Engineer: This site on a glyoxalase-like domain-containing protein mixes exposed hydrophobic side chains with histidines and acidic loops. A binder has to cover the greasy parts without leaving polar groups short of partners.

The target is: MHRSRVSTVLIDVPREQASRSAQFWAGALGVRADSPPGEPQYVTLHGALPGLVTAVQALEEGEARYHLDIETDDVDAEVERLVGLGAVEESSWQGCRTLRVPGGQLVCVIPLHSDPDEFAARATSWP

The starting minibinder is: MSLKEEILEIIRKYGMDDPSEAFMQYVHGVAFRPDGTPSRPLSAEEWQAIVEAAWEAAKEVRAEQ

The two are predicted to dock like this:
């Protein structure tokens, strides 16, 4: 009795490479890659993937990777559903939960933030 | 400065007229320390308040166009 969708694609890079990576992706995708001053840890690639937020995120540690956010109207239910499919919860921050899925990838489960009509149009309903 | 005014700044200055983009930039830009670690967890109520402010800011910008 809840809904979810993929809402965000994150391009995760070591902090020291974040600016160079953001410049590369902005050029490669033909979009702007601006962020407010003093916020080098998260650079939005405006409009890069229709219907999705796309950003370059600086990692404090670890190797470059990609991860997805799953947006949901019930975070606890969605985490429980994904754990039932084989995911393992590793952390949480700011109202979202980070899971490691079979295969080793990361997914972040987060509360609603997109256009309500877009969410309703793209989301899957779960029993 | 109110949440709406902070998010208006992001939308206007950086061209983030998609409220979801502006919201995500705000959460990552304001709620994290300069080293990229979270400053504190947000409650569900705080998350929702920021989302609502982002959508209110977007409506204001669209009304100006």
């Amino acid at each position: 009795m809840h809904r979810s969708r993929v809402s965000t694609v994150l391009i995760d890079v070591p902090r020291e490479q974040a600016s160079r990576s953001a410049q590369f992706w902005a050029g490669a995708l033909g979009v702007r890659a601006d962020s407010p001053p003093g916020e080098p840890q998260y650079v939005t690639l405006h409009g890069a993937l229709p219907g999705l937020v796309t950003a370059v995120q600086a990692l404090e540690e670890g190797e470059a990777r990609y991860h997805l956010d799953i947006e949901t109207d019930d975070v606890d239910a969605e985490v429980e559903r994904l754990v039932g499919l084989g995911a393992v919860e590793e952390s949480s921050w700011q109202g979202c939960r980070t899971l490691r899925v079979p295969g080793g990838q990361l997914v972040c489960v987060i509360p609603l933030h997109s256009d309500p009509d877009e969410f309703a149009a793209r989301a899957t309903s779960w029993p | 400065m109110s949440l709406k005014e902070e998010i208006l700044e992001i939308i206007r200055k950086y061209g983030m007229d998609d409220p979801s983009e502006a919201f995500m930039q705000y959460v990552h830009g304001v709620a994290f320390r300069p080293d990229g670690t979270p400053s504190r967890p947000l409650s569900a109520e705080e998350w929702q308040a920021i989302v609502e402010a982002a959508w209110e800011a977007a409506k204001e910008v669209r009304a100006e166009q």

Analyst: The structures and effects on binding discussed here are all computed predictions, not measurements.

Engineer: Is S20A/W47Y deleterious to binding?

Analyst: No, it is predicted to be advantageous, and both edits carry forward. In binder helix 2, S20 hydrogen-bonds to target H113, whereas A20 rests against target S114. In helix 3, Y47 keeps tryptophan's packing on target I110 and P111, but trades a hydrogen bond to the L112 backbone for bonds to H113 and the P111 backbone. Tyrosine may take over serine's polar role, though neither edit is isolated.

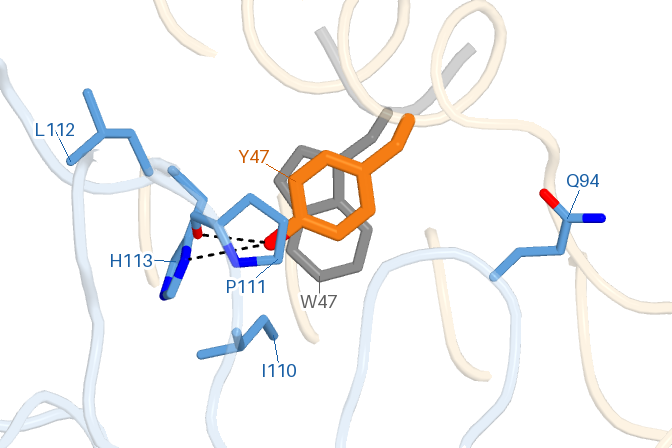
W47Y, with the old side chain gray, the new one orange, and target residues including I110, P111 and H113 blue. Here and below, any dashes link polar atoms that lie close in one sampled model; the discussion ignores those that don't recur across predictions.

Engineer: Would H28R bind any differently from the best design so far?

Analyst: Yes, far more weakly in the prediction. H28, in binder helix 2, lies against target Y42 and makes a backbone hydrogen bond to Q41. The variant has no reliable placement, perhaps because long, charged arginine cannot replace a compact ring there.

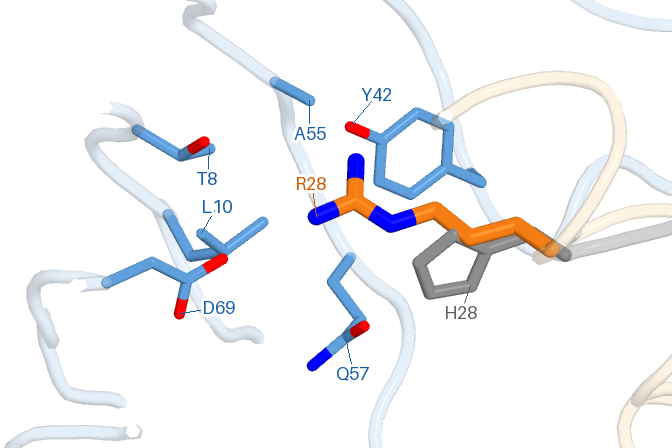
H28R laid onto the earlier design's pose, near target Y42, Q57 and D69.

Engineer: Should I expect S43L to boost binding?

Analyst: No, expect a steep decline. Binder loop residue S43 has no lasting target contact, and the variant's pose is uncertain, so contacts don't explain this. Serine may cap the start of helix 3, which leucine cannot do.

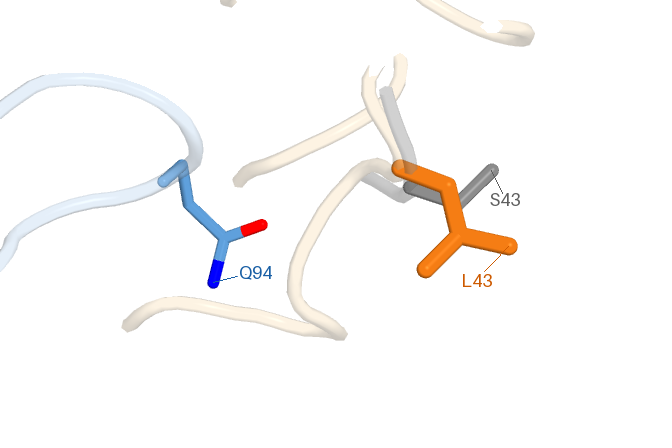
S43L near target Q94.

Engineer: What happens to binding with R33I/D35E?

Analyst: It likely goes far down. In the binder's loop, R33 grazes target Q41, while D35 packs against target R15 and makes a backbone hydrogen bond to it. Branching and extra length might disturb the loop, but there is no dependable pose to show how.

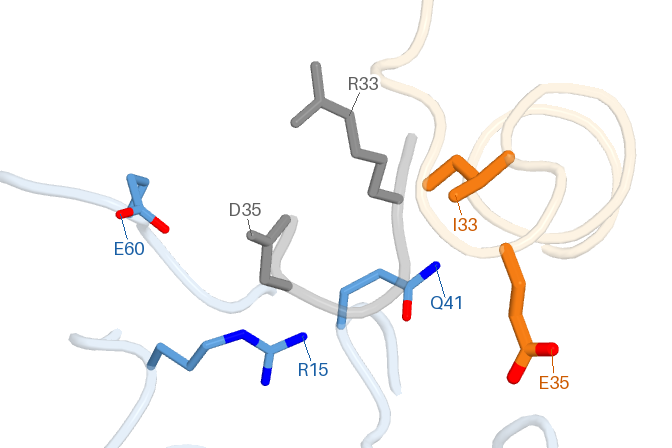
R33I/D35E laid onto the earlier design's pose, near target R15, Q41 and E60.

Engineer: I'm deciding whether to order E21D/M24I/P34I. Does it bind better or worse?

Analyst: Far worse, by prediction, with no clear docking. In binder helix 2, E21 hydrogen-bonds to target H46, and M24 lies against target Y42, V53 and H113. Binder loop residue P34 only skims the surface. Aspartate may fall short, or branched isoleucine may fit poorly.

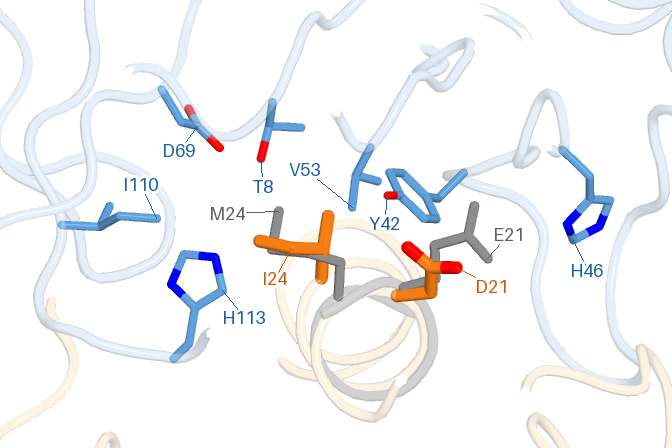
E21D/M24I near target Y42, H46, V53 and H113.

Engineer: Does Q25F harm binding?

Analyst: No, it is predicted to help, and it is kept. Q25, in binder helix 2, touches target P36 and hydrogen-bonds to T44 and the Y42 backbone. Phenylalanine gives up those bonds but spreads across target D34, S35, P36 and T44. Covering this patch with a ring seems worth more than the amide's bonds.

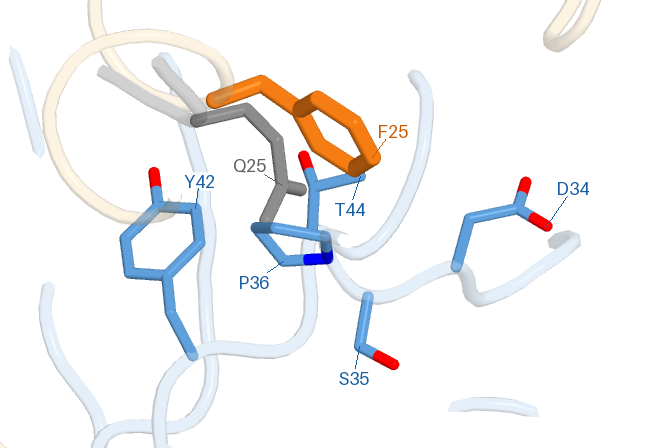
Q25F beside target D34, S35, P36, Y42 and T44.

Engineer: Would F23Y change how strongly it binds?

Analyst: Yes, computed binding is much weaker. Either ring in binder helix 2 meets target H113, but with tyrosine, binder Y47 loses its packing and hydrogen bond with target P111. The added hydroxyl may shift the neighbouring interface, though that link is uncertain.

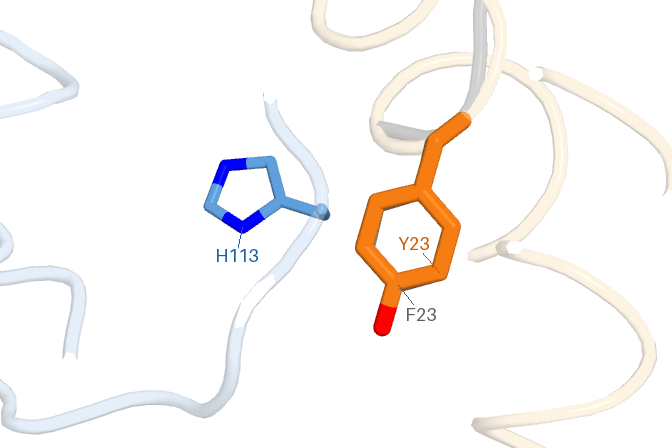
F23Y beside target H113.

Engineer: Is R33T likely to boost binding?

Analyst: No, expect no change, so arginine stays. This binder loop position goes from brushing target Q41 to having no steady contact, suggesting there is little to lose.

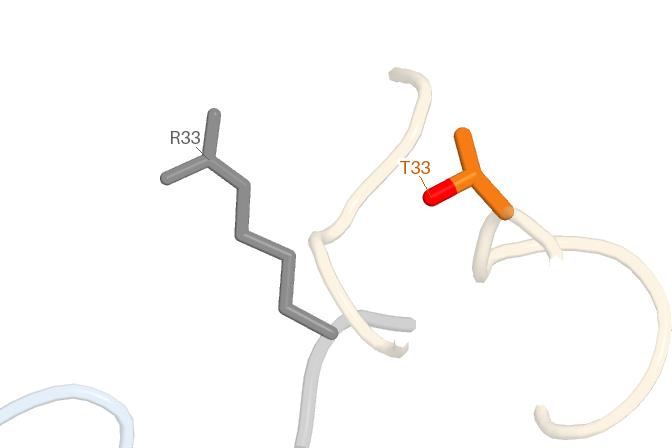
R33T, with the old binder laid onto the new pose and no target residue close enough to draw.

Engineer: What does D35E/P38D/V51I do to binding?

Analyst: It likely goes down. In the binder's loop, E35 loses aspartate's contact with target E60, while P38D gives up packing on target W93 and puts a negative charge near E60. In helix 3, I51 meets target H113 as valine does. Lost packing and repulsion are plausible causes, but the edits aren't separated.

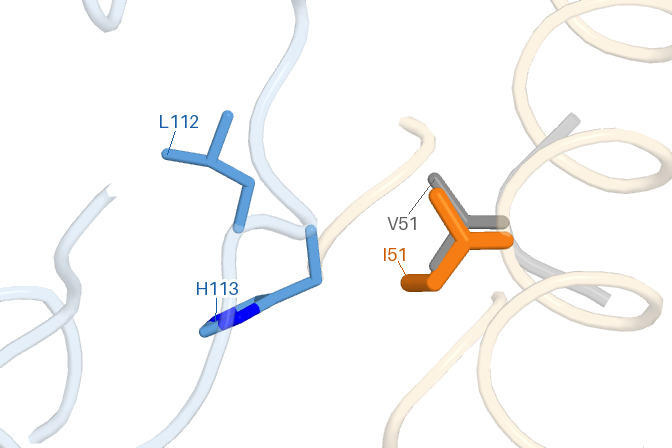
V51I beside target L112 and H113.

Engineer: If I order I11M/R33F/W55R, is it better or worse than the best design so far?

Analyst: Better; predicted binding improves, and all three carry forward. Binder position 11, in helix 1, still has no steady target contact, and F33 only grazes target Q41. In helix 3, R55 keeps packing on target P116 and a bond to the S114 backbone, but loses the one to H113. Binder R62 gains a salt bridge to target E118. Positive charge may suit this acidic stretch, though no single edit can be credited.

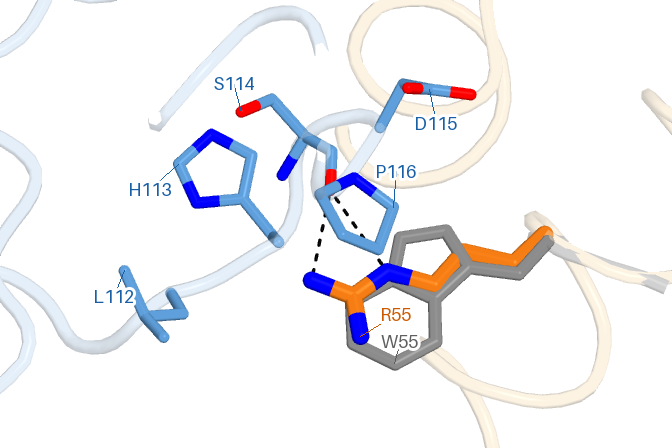
W55R beside target H113, S114, D115 and P116.

Engineer: Is P19A/F33R/R55W deleterious?

Analyst: No, it is predicted to be neutral, and is not adopted. In binder helix 2, A19 touches target D115 more lightly than proline. Binder R33 gains a backbone hydrogen bond to target Q41, W55 still covers target P116, and R62 loses its bridge to target D115. These changes may cancel, or the two reverted positions may matter little.

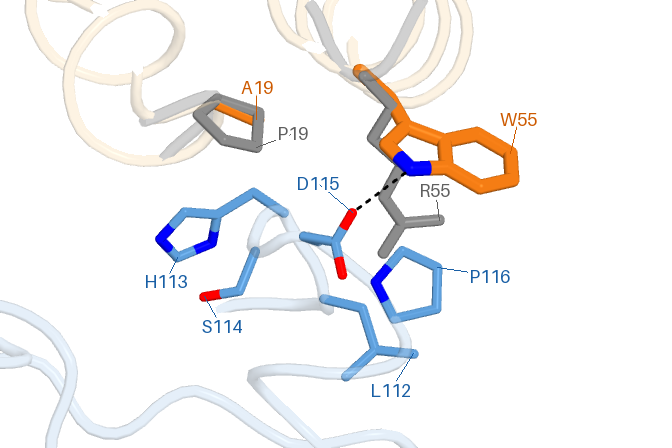
P19A/R55W near target H113, S114, D115 and P116.

Engineer: Would A20D leave binding any different?

Analyst: Yes, weaker as modelled. Binder D20 adds a salt bridge to target R5, a hydrogen bond to H113 and packing on V53. However, binder P19 leaves target D115, and binder R62 loses its bridges to target D115 and E118. Those losses, and the cost of stripping water from a carboxylate, may outweigh the gains.

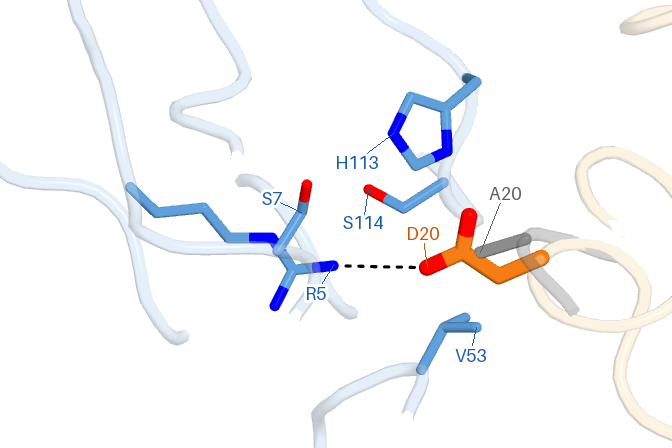
A20D among target R5, V53, H113 and S114.

Engineer: Should I expect a boost from F23Y/P34K/G36A?

Analyst: No, expect about the same binding, so none is kept. The binder's loop edits remove faint contacts with target Q41 and A58. Binder Y23 still meets target H113, and Y47 again loses target P111, this time without a net penalty. The effect of F23Y apparently depends on the surrounding sequence, in a way the contacts don't explain.

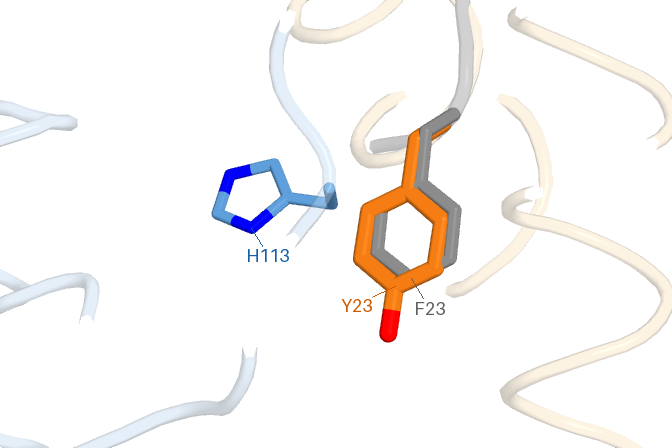
F23Y next to target H113.

Engineer: What happens to binding with F25N/Y47F?

Analyst: It likely drops. Binder N25 hydrogen-bonds to target T44 but gives up the ring's broad coverage. Binder F47 packs against target I110 and P111, with no hydroxyl for the P111 backbone. Either loss could contribute, and the first fits the earlier preference for phenylalanine over an amide.

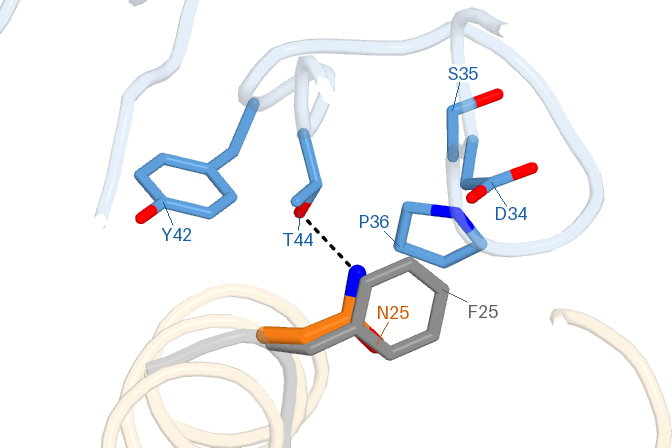
F25N beside target D34, S35, P36 and T44.

Engineer: Before I order E21D/F23Y, does it bind better or worse?

Analyst: Worse; predicted binding falls sharply, with no trustworthy pose. Binder E21 hydrogen-bonds to target T44 and H46, which a shorter acid may not reach. But F23Y, beside target H113, could also be responsible.

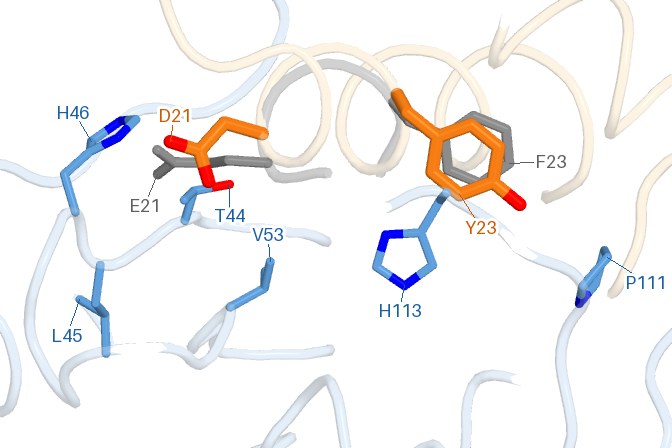
E21D/F23Y near target T44, H46, P111 and H113.

Engineer: Does F33R/A44E hurt binding?

Analyst: No, it is computed to be neutral, and is not kept. Either side chain at binder position 33 only brushes target Q41, and position 44, in helix 3, has no stable contact before or after.

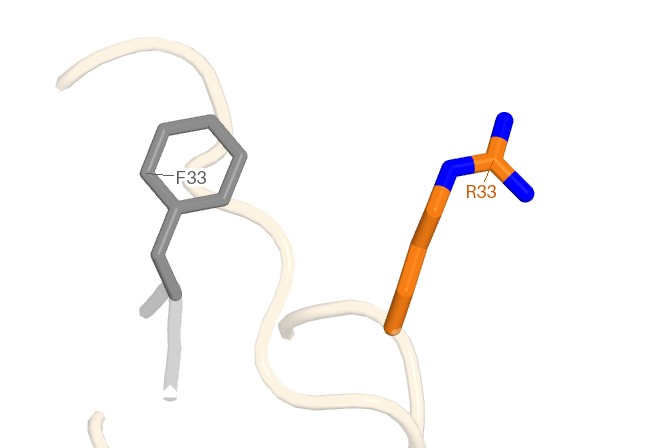
F33R, with the old binder laid onto the new pose and no target residue within drawing range.

Engineer: Would M16Q/E21D/Y47Q bind any differently?

Analyst: Yes, it is expected to bind far more weakly, and its placement is unresolved. Binder loop residue M16 only skims target T44 and H46, whereas E21 bonds to both, and Y47 holds target P111. Shortening the acid and removing the ring could weaken two patches together.

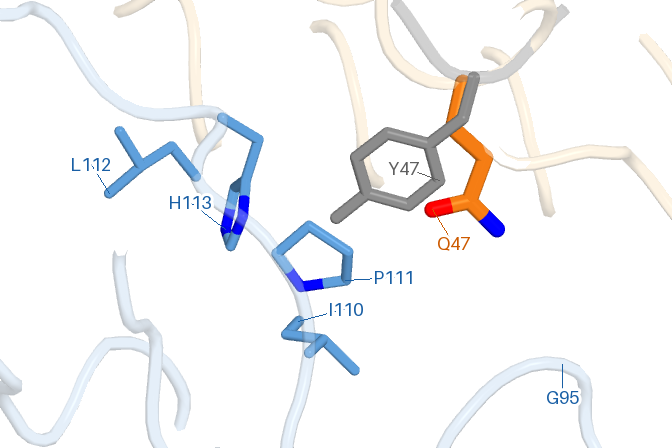
Y47Q laid onto the earlier design's pose, near target I110, P111 and H113.

Engineer: Should A44E alone boost binding?

Analyst: No, expect no change, so alanine stays. Neither side chain makes a lasting target contact, and the added charge probably faces water.

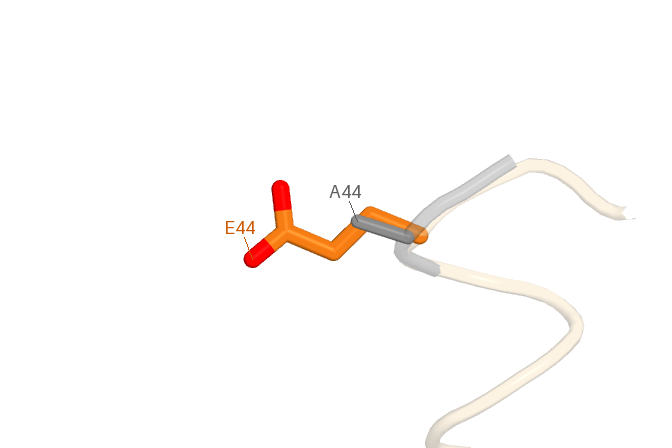
A44E, with no target residue close enough to draw.

Engineer: Which design is best overall?

Analyst: The one carrying I11M/S20A/Q25F/R33F/W47Y/W55R, which has a confidently modelled interface and is predicted to bind far better than the start.

Its sequence is: MSLKEEILEIMRKYGMDDPAEAFMFYVHGVAFFPDGTPSRPLSAEEYQAIVEAAREAAKEVRAEQ

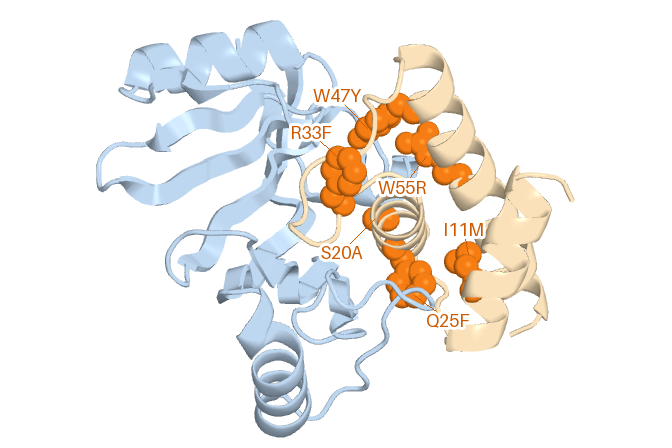
The final complex, with the target pale blue, the binder pale orange, and side chains that differ from the start as orange spheres.

Engineer: What does this target want from a binder?

Analyst: The predictions favor an interface carried mainly by binder helices 2 and 3. On helix 2, that means phenylalanine at 25 over target P36 and T44, a small uncharged residue at 20, and histidine at 28 against target Y42. Binder E21 reaches target T44 and H46, while F23 and M24 cover target H113 and V53. On helix 3, they favor tyrosine at 47, offering target P111 both a ring and a hydroxyl. Binder R62 pairs with target D115 and E118, and position 55 appears to accept arginine or tryptophan. In the binder's loop, they favor keeping S43 and probably P38, while position 33 tolerates several side chains.

They argue against H28R, S43L and A20D, and for caution with F23Y. Shortening binder E21 or adding an acid near target E60 also looks unfavorable, although those changes appear only alongside other edits.